Scientist: This site on aspartate 1-decarboxylase from Pseudomonadota mixes nonpolar side chains, charges of both signs and exposed strand backbone. How does a small helical binder cover the greasy parts while satisfying the polar ones?

The target sequence is: MYGKIHRCTVTQAELHYVGSITVDPLLLRAAGILPHTRVDVVNIANGARLSTYVIEGPSGSGVICLNGAAAHHFSPGDLAIIMAYEQVPLSQIPGRISRAVHVDAKNRIVAVDEYVTPALDDLGRPENNRLGQTYPLHRHGPADVPEPEACDSL

The starting minibinder, 79 residues long, is: SDPNFDFSPSMDSAEIFQKGLEILTEYEQTGQYLEAAEAARRTVAALRRTGDPRAAGSIAFFEREYERLIRLYEEQRAQ

Modelled complex:
């Protein structure tokens, strides 16, 4: 997974259109999801899961519209997760960015979590490893005295 | 002078993110990469001023956009 839009609100379900999902391009850009690519969509309310193609709706609208047969599995107001996956050669994994977009009830972006895959040589700089982390890493050592991690304030 | 007129003190982090991304996108689409990078930097400053602990990832997103847009600006100047 390289991008997701987490717990967004379905705004429309349209049976009379080609199988796709219409998404606000601000959400797609924040998640790093290219239009006209394949996404998986999960309905949190009923557990329905499907794959479809993403298309752009009006910018800044907050639109999340399930089109075609997908509309049978979603209703306006349902919470969904939109996820994008890619296959990459192992040599291309280090430094890749994954993004999770968090939204409010109107599908406005409230937070973006960004994760950077560590270098394969595992000698990556600590500052590079801090980018995209949302929790402190614990360390296990002979002294086993936890570092104070109290300064996660933003 | 205060170059941060675009971000009212009353804006929450969601409003700042959306406005910052809209401004950045318009500059980028017209090839104004330095202005787009500056919009990213101003958005980071505005997000930091909210003190919202949930903004950390949003800040990282705009910091990466800044680096990307500076690289595009340098490529444009090399032509």
């Amino acid at each position: 997974m390289y991008g997701k839009i987490h717990r967004c609100t379905v705004t429309q379900a349209e049976l009379h259109y080609v199988g796709s999902i219409t998404v606000d391009p601000l959400l797609l850009r924040a998640a790093g999801i290219l239009p006209h690519t394949r996404v998986d969509v999960v309905n949190i309310a009923n557990g329905a899961r499907l794959s479809t193609y993403v298309i752009e709706g009006p910018s800044g609208s907050g639109v999340i519209c399930l089109n075609g047969a997908a509309a049978h599995h979603f209703s306006p107001g349902d919470l969904a997760i939109i996820m994008a996956y890619e296959q990459v050669p192992l040599s291309q994994i280090p430094g890749r960015i994954s993004r999770a977009v968090h939204v409010d009830a109107k599908n406005r972006i409230v937070a973006v979590d960004e994760y950077v895959t560590p270098a394969l040589d595992d000698l990556g700089r600590p500052e590079n490893n801090r980018l995209g982390q949302t929790y402190p890493l614990h360390r296990h050592g002979p002294a086993d005295v936890p570092e104070p991690e109290a300064c996660d304030s933003l | 002078s205060d170059p941060n007129f675009d971000f009212s003190p009353s804006m929450d982090s969601a409003e700042i993110f959306q406005k910052g991304l809209e401004i950045l996108t318009e500059y980028e689409q017209t090839g104004q990469y330095l202005e787009a990078a500056e919009a990213a930097r101003r958005t980071v400053a505005a997000l930091r001023r909210t003190g919202d602990p949930r903004a950390a990832g949003s800040i990282a997103f705009f910091e990466r956009e800044y680096e990307r847009l500076i690289r595009l600006y340098e490529e444009q100047r090399a032509q």

Colleague: All the structures and outcomes here are computed predictions, untested by experiment. At the start, the binder's first helix lies against target residues including Leu26, Arg29, Ala30 and Ile109, while its third reaches the target's Arg29, Ile97, Arg99, Val112 and Glu114.

Scientist: What happens with the binder swaps aspartate 12 to glutamate and alanine 55 to serine?

Colleague: Asp12, in a loop, grazes target Arg108, and Ala55, in helix 3, has no lasting contact. The mutant scores level with the starting design, which stays. Neither new residue settles against the target, probably explaining why little changes.

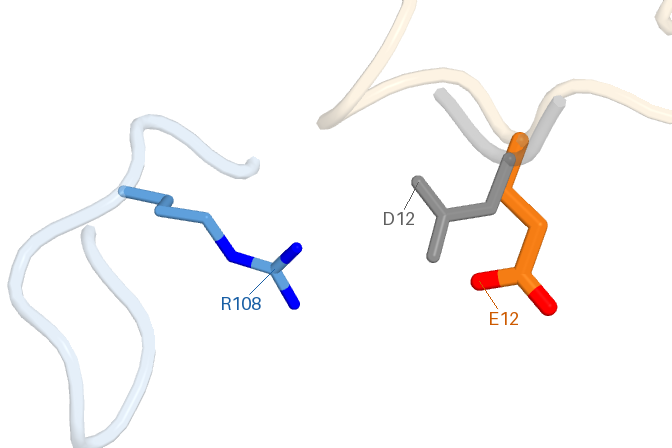
Aspartate 12 to glutamate near target Arg108, with the old side chain gray, the new one orange and the target's residue blue. Dashes in these pictures mark polar contacts in a single prediction; a bond that most other predictions lack is treated as absent in the text.

Scientist: And alanine 60 to serine with phenylalanine 62 to tyrosine?

Colleague: Both are in helix 3, where Ala60 brushes target Glu114 and Phe62 has no regular target partner. This pair scores above the start and is kept. Ser60 hydrogen-bonds to Glu114, while Tyr62 stays out of the interface. Giving that carboxylate a hydroxyl partner plausibly helps, though the two swaps are not separated.

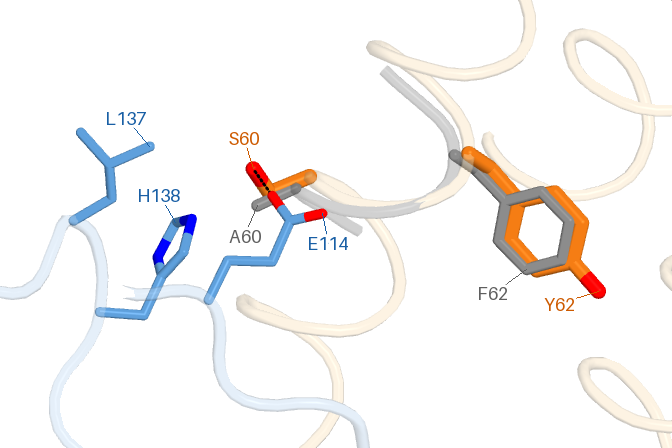
Alanine 60 to serine and phenylalanine 62 to tyrosine, with target Glu114, Leu137 and His138.

Scientist: What about alanine 39 to valine and arginine 68 to methionine?

Colleague: Ala39, in helix 2, is outside the interface, and Arg68, in helix 3, sits close to target Arg29. The mutant is far superior by the score, so both swaps carry forward. Val39 makes no lasting target contact, and Met68 only skims Arg29. Binder Gln18 leaves target Leu26 and hydrogen-bonds to the backbone of target Ile109, while binder Leu21 and Thr25 lose their packing and hydrogen bond, respectively, with Arg29. Relief of repulsion between the arginines is a likely reason, although Val39 could contribute through the fold.

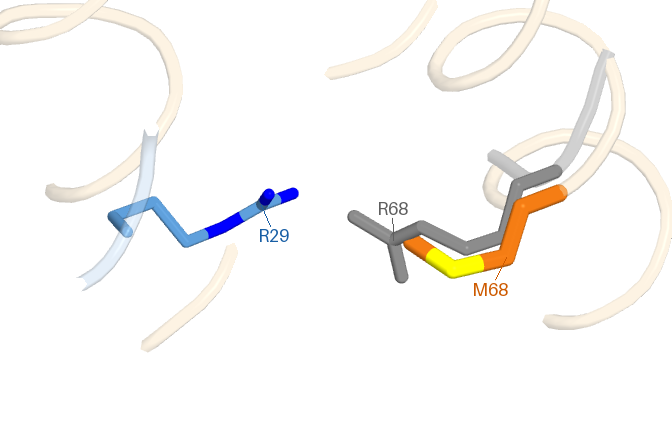
Arginine 68 to methionine beside target Arg29.

Scientist: How about phenylalanine 17 to leucine with arginine 64 to leucine?

Colleague: Phe17, in helix 1, nestles against target Ala30, Ile109 and Val112. Arg64, in helix 3, rests on target Ile97 and forms a salt bridge with target Glu114. The result scores far below the best design so far and is dropped. No reliable bound arrangement emerges, so I can only infer that losing the broad ring, the charge pair or both is costly.

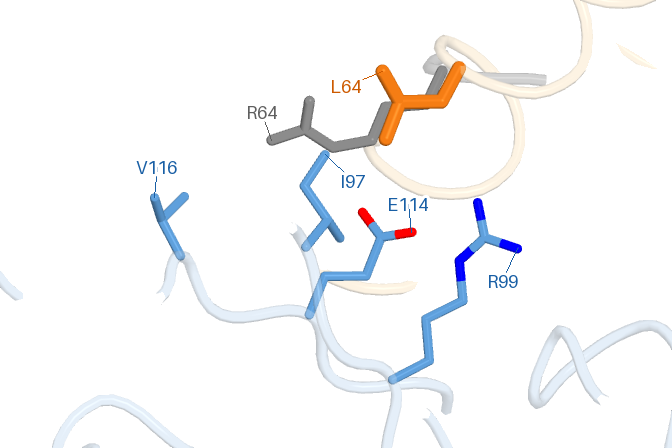
Arginine 64 to leucine, with target Ile97, Arg99, Glu114 and Val116.

Scientist: What does alanine 14 to glycine do?

Colleague: Ala14, in helix 1, leans on target Val110. Glycine scores above it and joins the best design so far. Gly14 makes only light contact with target Ile109 and Val110. Removing the methyl may ease the helix's fit against that strand, but the contacts alone don't explain the gain.

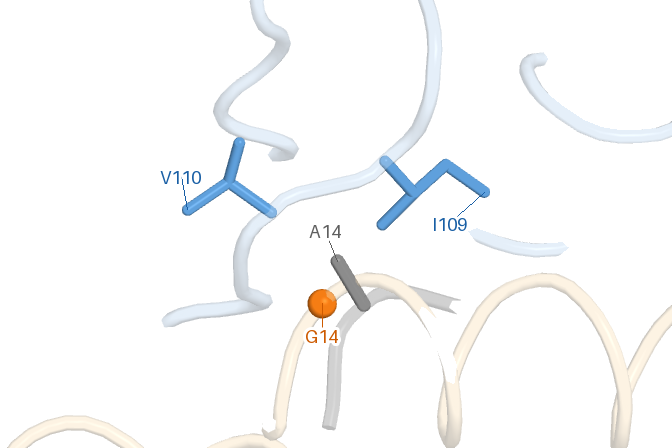
Alanine 14 to glycine beside target Ile109 and Val110.

Scientist: And glutamate 28 to proline?

Colleague: Glu28, in helix 1, forms a salt bridge with target Arg29. By the score, proline is far inferior, so glutamate stays. Pro28 hardly reaches Arg29, and the binder shifts. Binder Leu21 and Leu24 pick up contacts with Arg29, and binder Arg54 meets target His138, but binder Ser58 loses its hydrogen bonds to the backbone of target Val112. Proline lacks both the charge and a backbone NH, so it probably disturbs the helix as well as the ion pair.

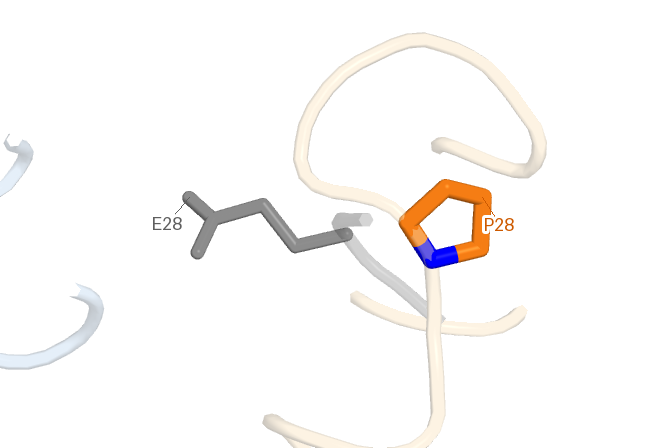
Glutamate 28 to proline, with the earlier binder overlaid on the mutant's pose.

Scientist: What about glutamate 28 to aspartate together with glutamate 65 to arginine?

Colleague: Glu28 pairs with target Arg29, and Glu65, in helix 3, bridges target Arg29 and Arg99. This mutant scores far below the best design so far and is set aside. Its placement on the target is uncertain. An arginine facing two arginines should be repelled, but this pair alone cannot tell us which swap matters.

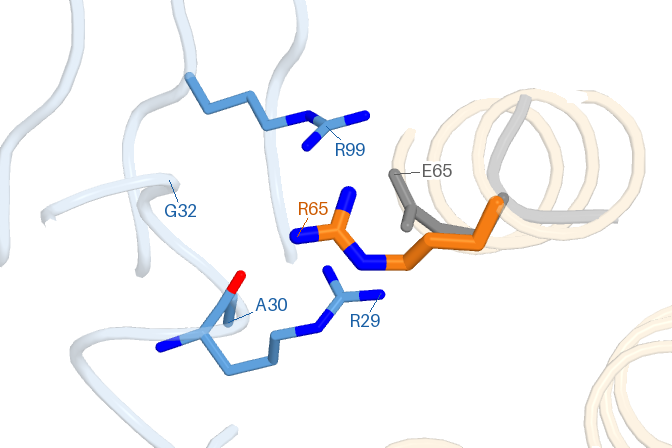
Glutamate 65 to arginine, overlaid on the earlier pose, with target Arg29, Ala30, Gly32 and Arg99.

Scientist: And glutamate 28 to aspartate alone?

Colleague: That shortens the acid paired with target Arg29. The score is essentially unchanged, and Glu28 is retained. Asp28 keeps the salt bridge and lies against Arg29, while nearby contacts rearrange, including loss of binder Glu65's bridge to target Arg99. Either acid seems to serve, which points to the binder's Arg65 as the main liability in the previous mutant.

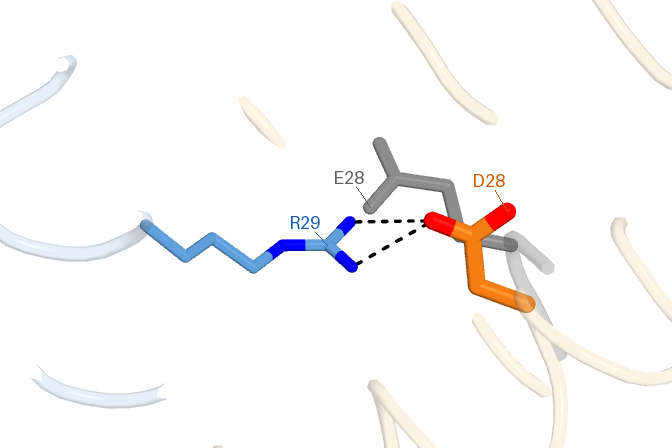
Glutamate 28 to aspartate beside target Arg29.

Scientist: What comes of phenylalanine 17 to methionine and arginine 54 to methionine?

Colleague: Phe17 spans target Ala30, Ile109 and Val112, while Arg54, in helix 3, grazes target Val110 and Ala111. The pair is inferior by the score and is not kept. Met17 holds only Ile109, and Met54 just brushes Ala111. Binder Glu65 also loses its bridge to target Arg99. A flexible chain probably covers the nonpolar patch less fully than a ring, though the swap at 54 may share the cost.

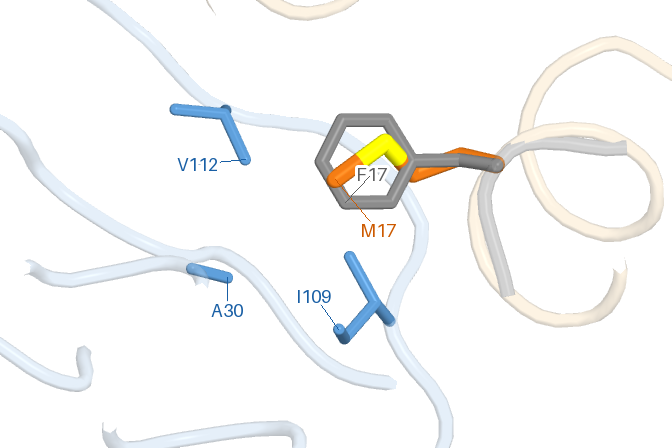
Phenylalanine 17 to methionine, with target Ala30, Ile109 and Val112.

Scientist: How do glutamate 22 to tyrosine and phenylalanine 61 to tyrosine fare?

Colleague: Glu22, in helix 1, lies on target Leu26, and Phe61, in helix 3, on target Ala30 and Arg99. The best design so far scores well above this mutant and stays by a wide margin. Both tyrosines keep those contacts. Tyr22 adds target Ser59, while Tyr61 adds target Val112 and hydrogen bonds to target Arg29, including its backbone. These gains don't explain the drop. Stripping water from a hydroxyl may cost more than the new bonds repay, but either swap could be responsible.

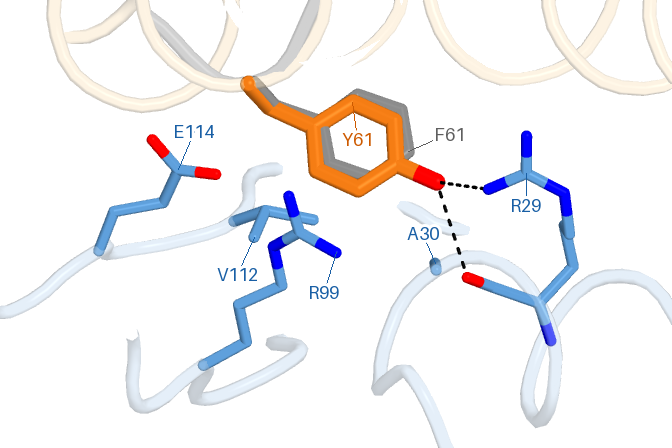
Phenylalanine 61 to tyrosine, with target Arg29, Ala30, Arg99, Val112 and Glu114.

Scientist: What about glycine 14 to tyrosine and serine 60 to lysine?

Colleague: Gly14 skims target Ile109 and Val110, and Ser60 hydrogen-bonds to target Glu114. Far inferior by the score, this mutant is discarded. Tyr14 hydrogen-bonds to the Ile109 backbone and meets target Pro142, while Lys60 gives up Glu114 and only brushes target His140. The binder moves, and its Phe17 loses target Ala30 and Val112. Added bulk at either position may push it off that patch.

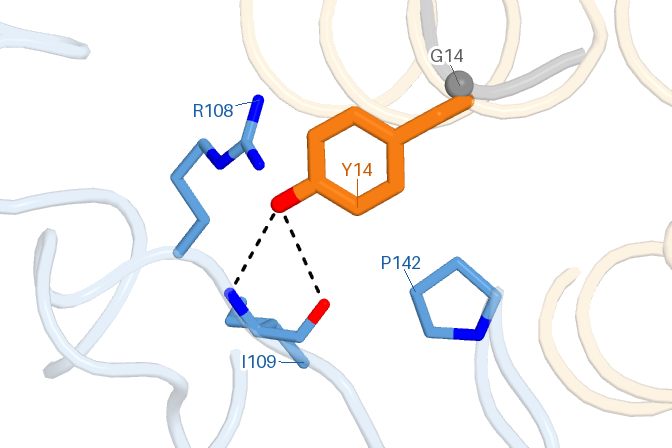
Glycine 14 to tyrosine, with the earlier binder overlaid on the mutant's pose, near target Arg108, Ile109 and Pro142.

Scientist: And glutamine 18 to aspartate with arginine 64 to valine?

Colleague: Gln18, in helix 1, touches target Arg108 and hydrogen-bonds to the backbone of target Ile109. Arg64 engages target Ile97 and Glu114. The mutant scores far below the best design so far, and neither swap is adopted. There is no dependable pose to inspect. Aspartate's carboxylate cannot donate a hydrogen bond and valine cannot form a salt bridge, so either loss might account for it.

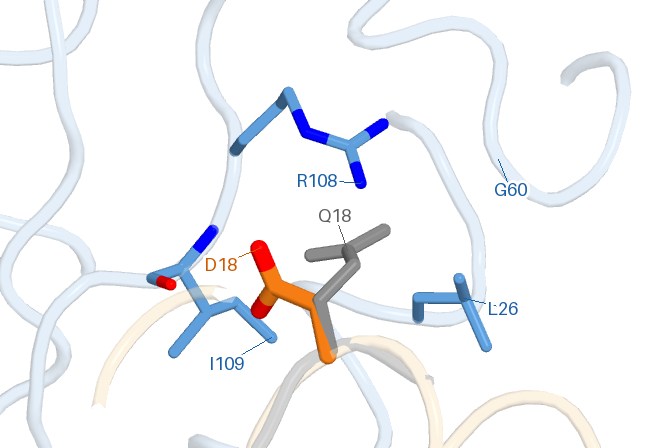
Glutamine 18 to aspartate, overlaid on the earlier pose, with target Leu26, Gly60, Arg108 and Ile109.

Scientist: What happens with glycine 14 to proline and glutamate 28 to methionine?

Colleague: Gly14 sits lightly against target Ile109 and Val110, and Glu28 pairs with target Arg29. The combination is far inferior by the score and is left behind. Pro14 rests on Val110 and Met28 on Arg29, without the salt bridge. Binder Leu21 loses target Ala30, and binder Thr25 loses Arg29. The missing charge, strain from proline or both may be to blame.

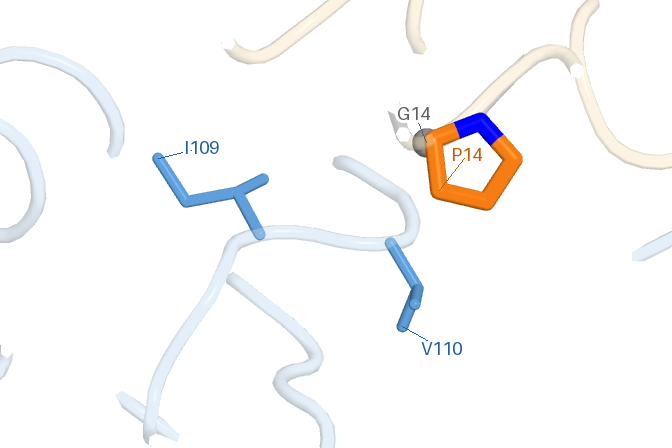
Glycine 14 to proline beside target Ile109 and Val110.

Scientist: How about glutamate 28 to arginine and methionine 68 to glutamine?

Colleague: Both face target Arg29, Glu28 through its salt bridge and Met68 with a glancing touch. This mutant scores far below the best design so far, which stands. Arg28 puts a positive charge against Arg29, Gln68 has no lasting contact, and binder Glu65 loses target Arg99. Turning attraction into repulsion is the likeliest cause, and a new salt bridge from binder Glu22 to target Arg108 apparently cannot compensate.

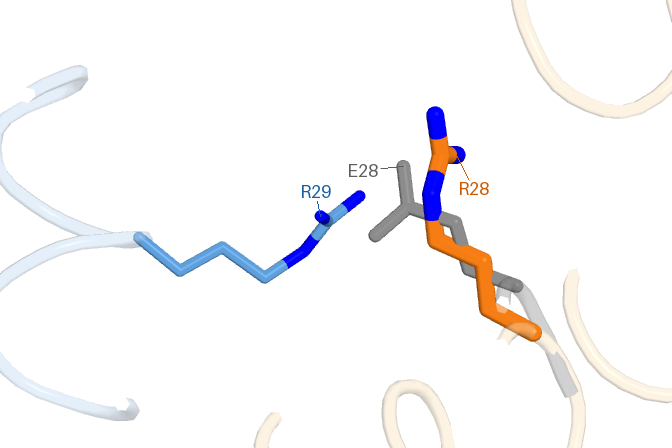
Glutamate 28 to arginine beside target Arg29.

Scientist: And glutamine 18 to lysine with glutamate 28 to glutamine?

Colleague: Gln18 meets the target's Arg108 and Ile109 backbone, while Glu28 balances target Arg29. By the score the pair is far inferior, so it is not carried forward. The prediction gives no trustworthy placement. Lysine might be repelled by Arg108, and neutral glutamine forfeits the ion pair, but their effects can't be separated.

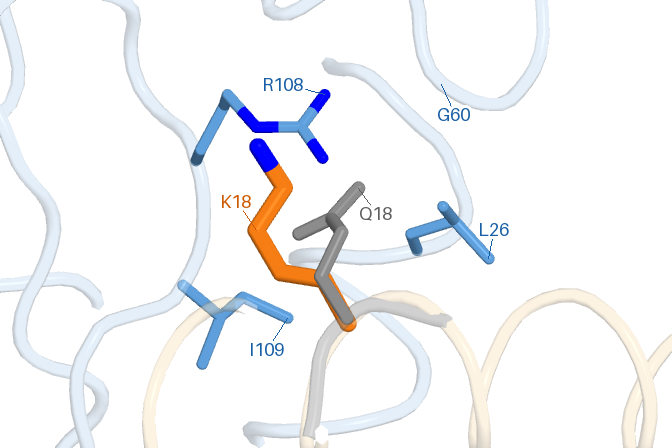
Glutamine 18 to lysine, overlaid on the earlier pose, with target Leu26, Gly60, Arg108 and Ile109.

Scientist: What does leucine 72 to alanine do?

Colleague: Leu72, in helix 3, has no persistent target contact. The two designs score about alike, and leucine stays. Ala72 is also clear of the target, and although binder Arg64 now lies near target Arg99, position 72 seems to contribute little.

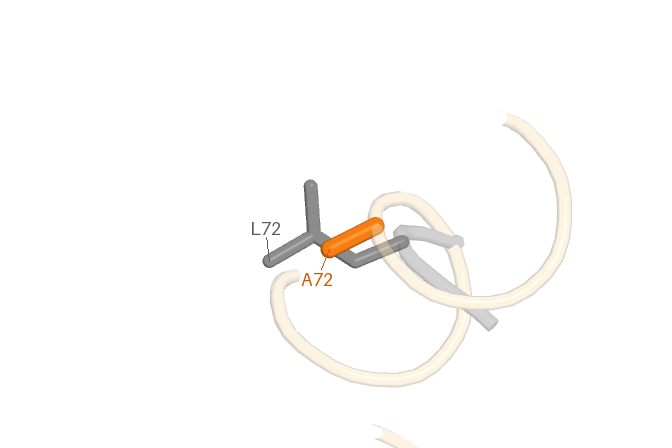
Leucine 72 to alanine in the binder.

Scientist: Which design is best overall?

Colleague: It carries alanine 14 to glycine, alanine 39 to valine, alanine 60 to serine, phenylalanine 62 to tyrosine and arginine 68 to methionine. It scores far above the start, and its interface is predicted with confidence.

Its sequence is: SDPNFDFSPSMDSGEIFQKGLEILTEYEQTGQYLEAAEVARRTVAALRRTGDPRAAGSISFYEREYEMLIRLYEEQRAQ

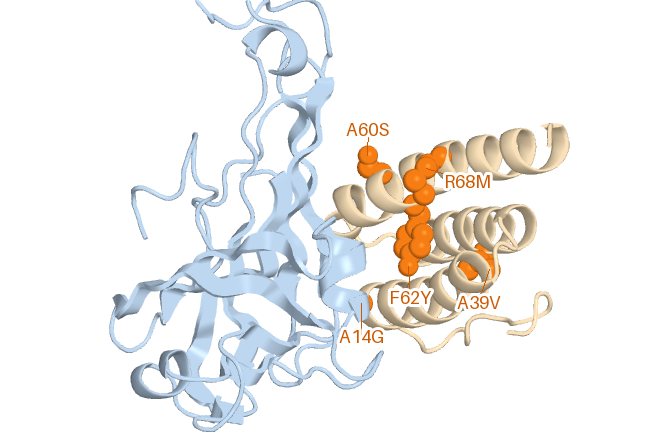
The whole final complex, with the target pale blue, the binder pale orange and side chains that differ from the start as orange spheres.

Scientist: So what does this target want from a binder?

Colleague: The predictions favor negative charge around target Arg29: glutamate or aspartate at binder position 28, glutamate at 65, which also reaches target Arg99, and a neutral residue such as methionine at 68. They favor nonpolar cover from binder Phe17, Leu21 and Phe61 over the target's Leu26, Ala30, Ile109 and Val112, with tiny glycine at binder position 14.

Polar contacts complete the modelled interface. Binder Gln18 and Ser58 hydrogen-bond to the target backbone at Ile109 and Val112, while binder Ser60 and Arg64 engage target Glu114.

Much of the evidence comes from paired swaps, so individual causes remain inferences. Still, the predictions argue against positive charges facing the target's arginines, proline in helix 1, bulk at 14 and 60, and giving up the ring at 17, the amide at 18 or the arginine at 64. Extra contacts, like those from tyrosines at 22 and 61, are no guarantee of stronger predicted binding.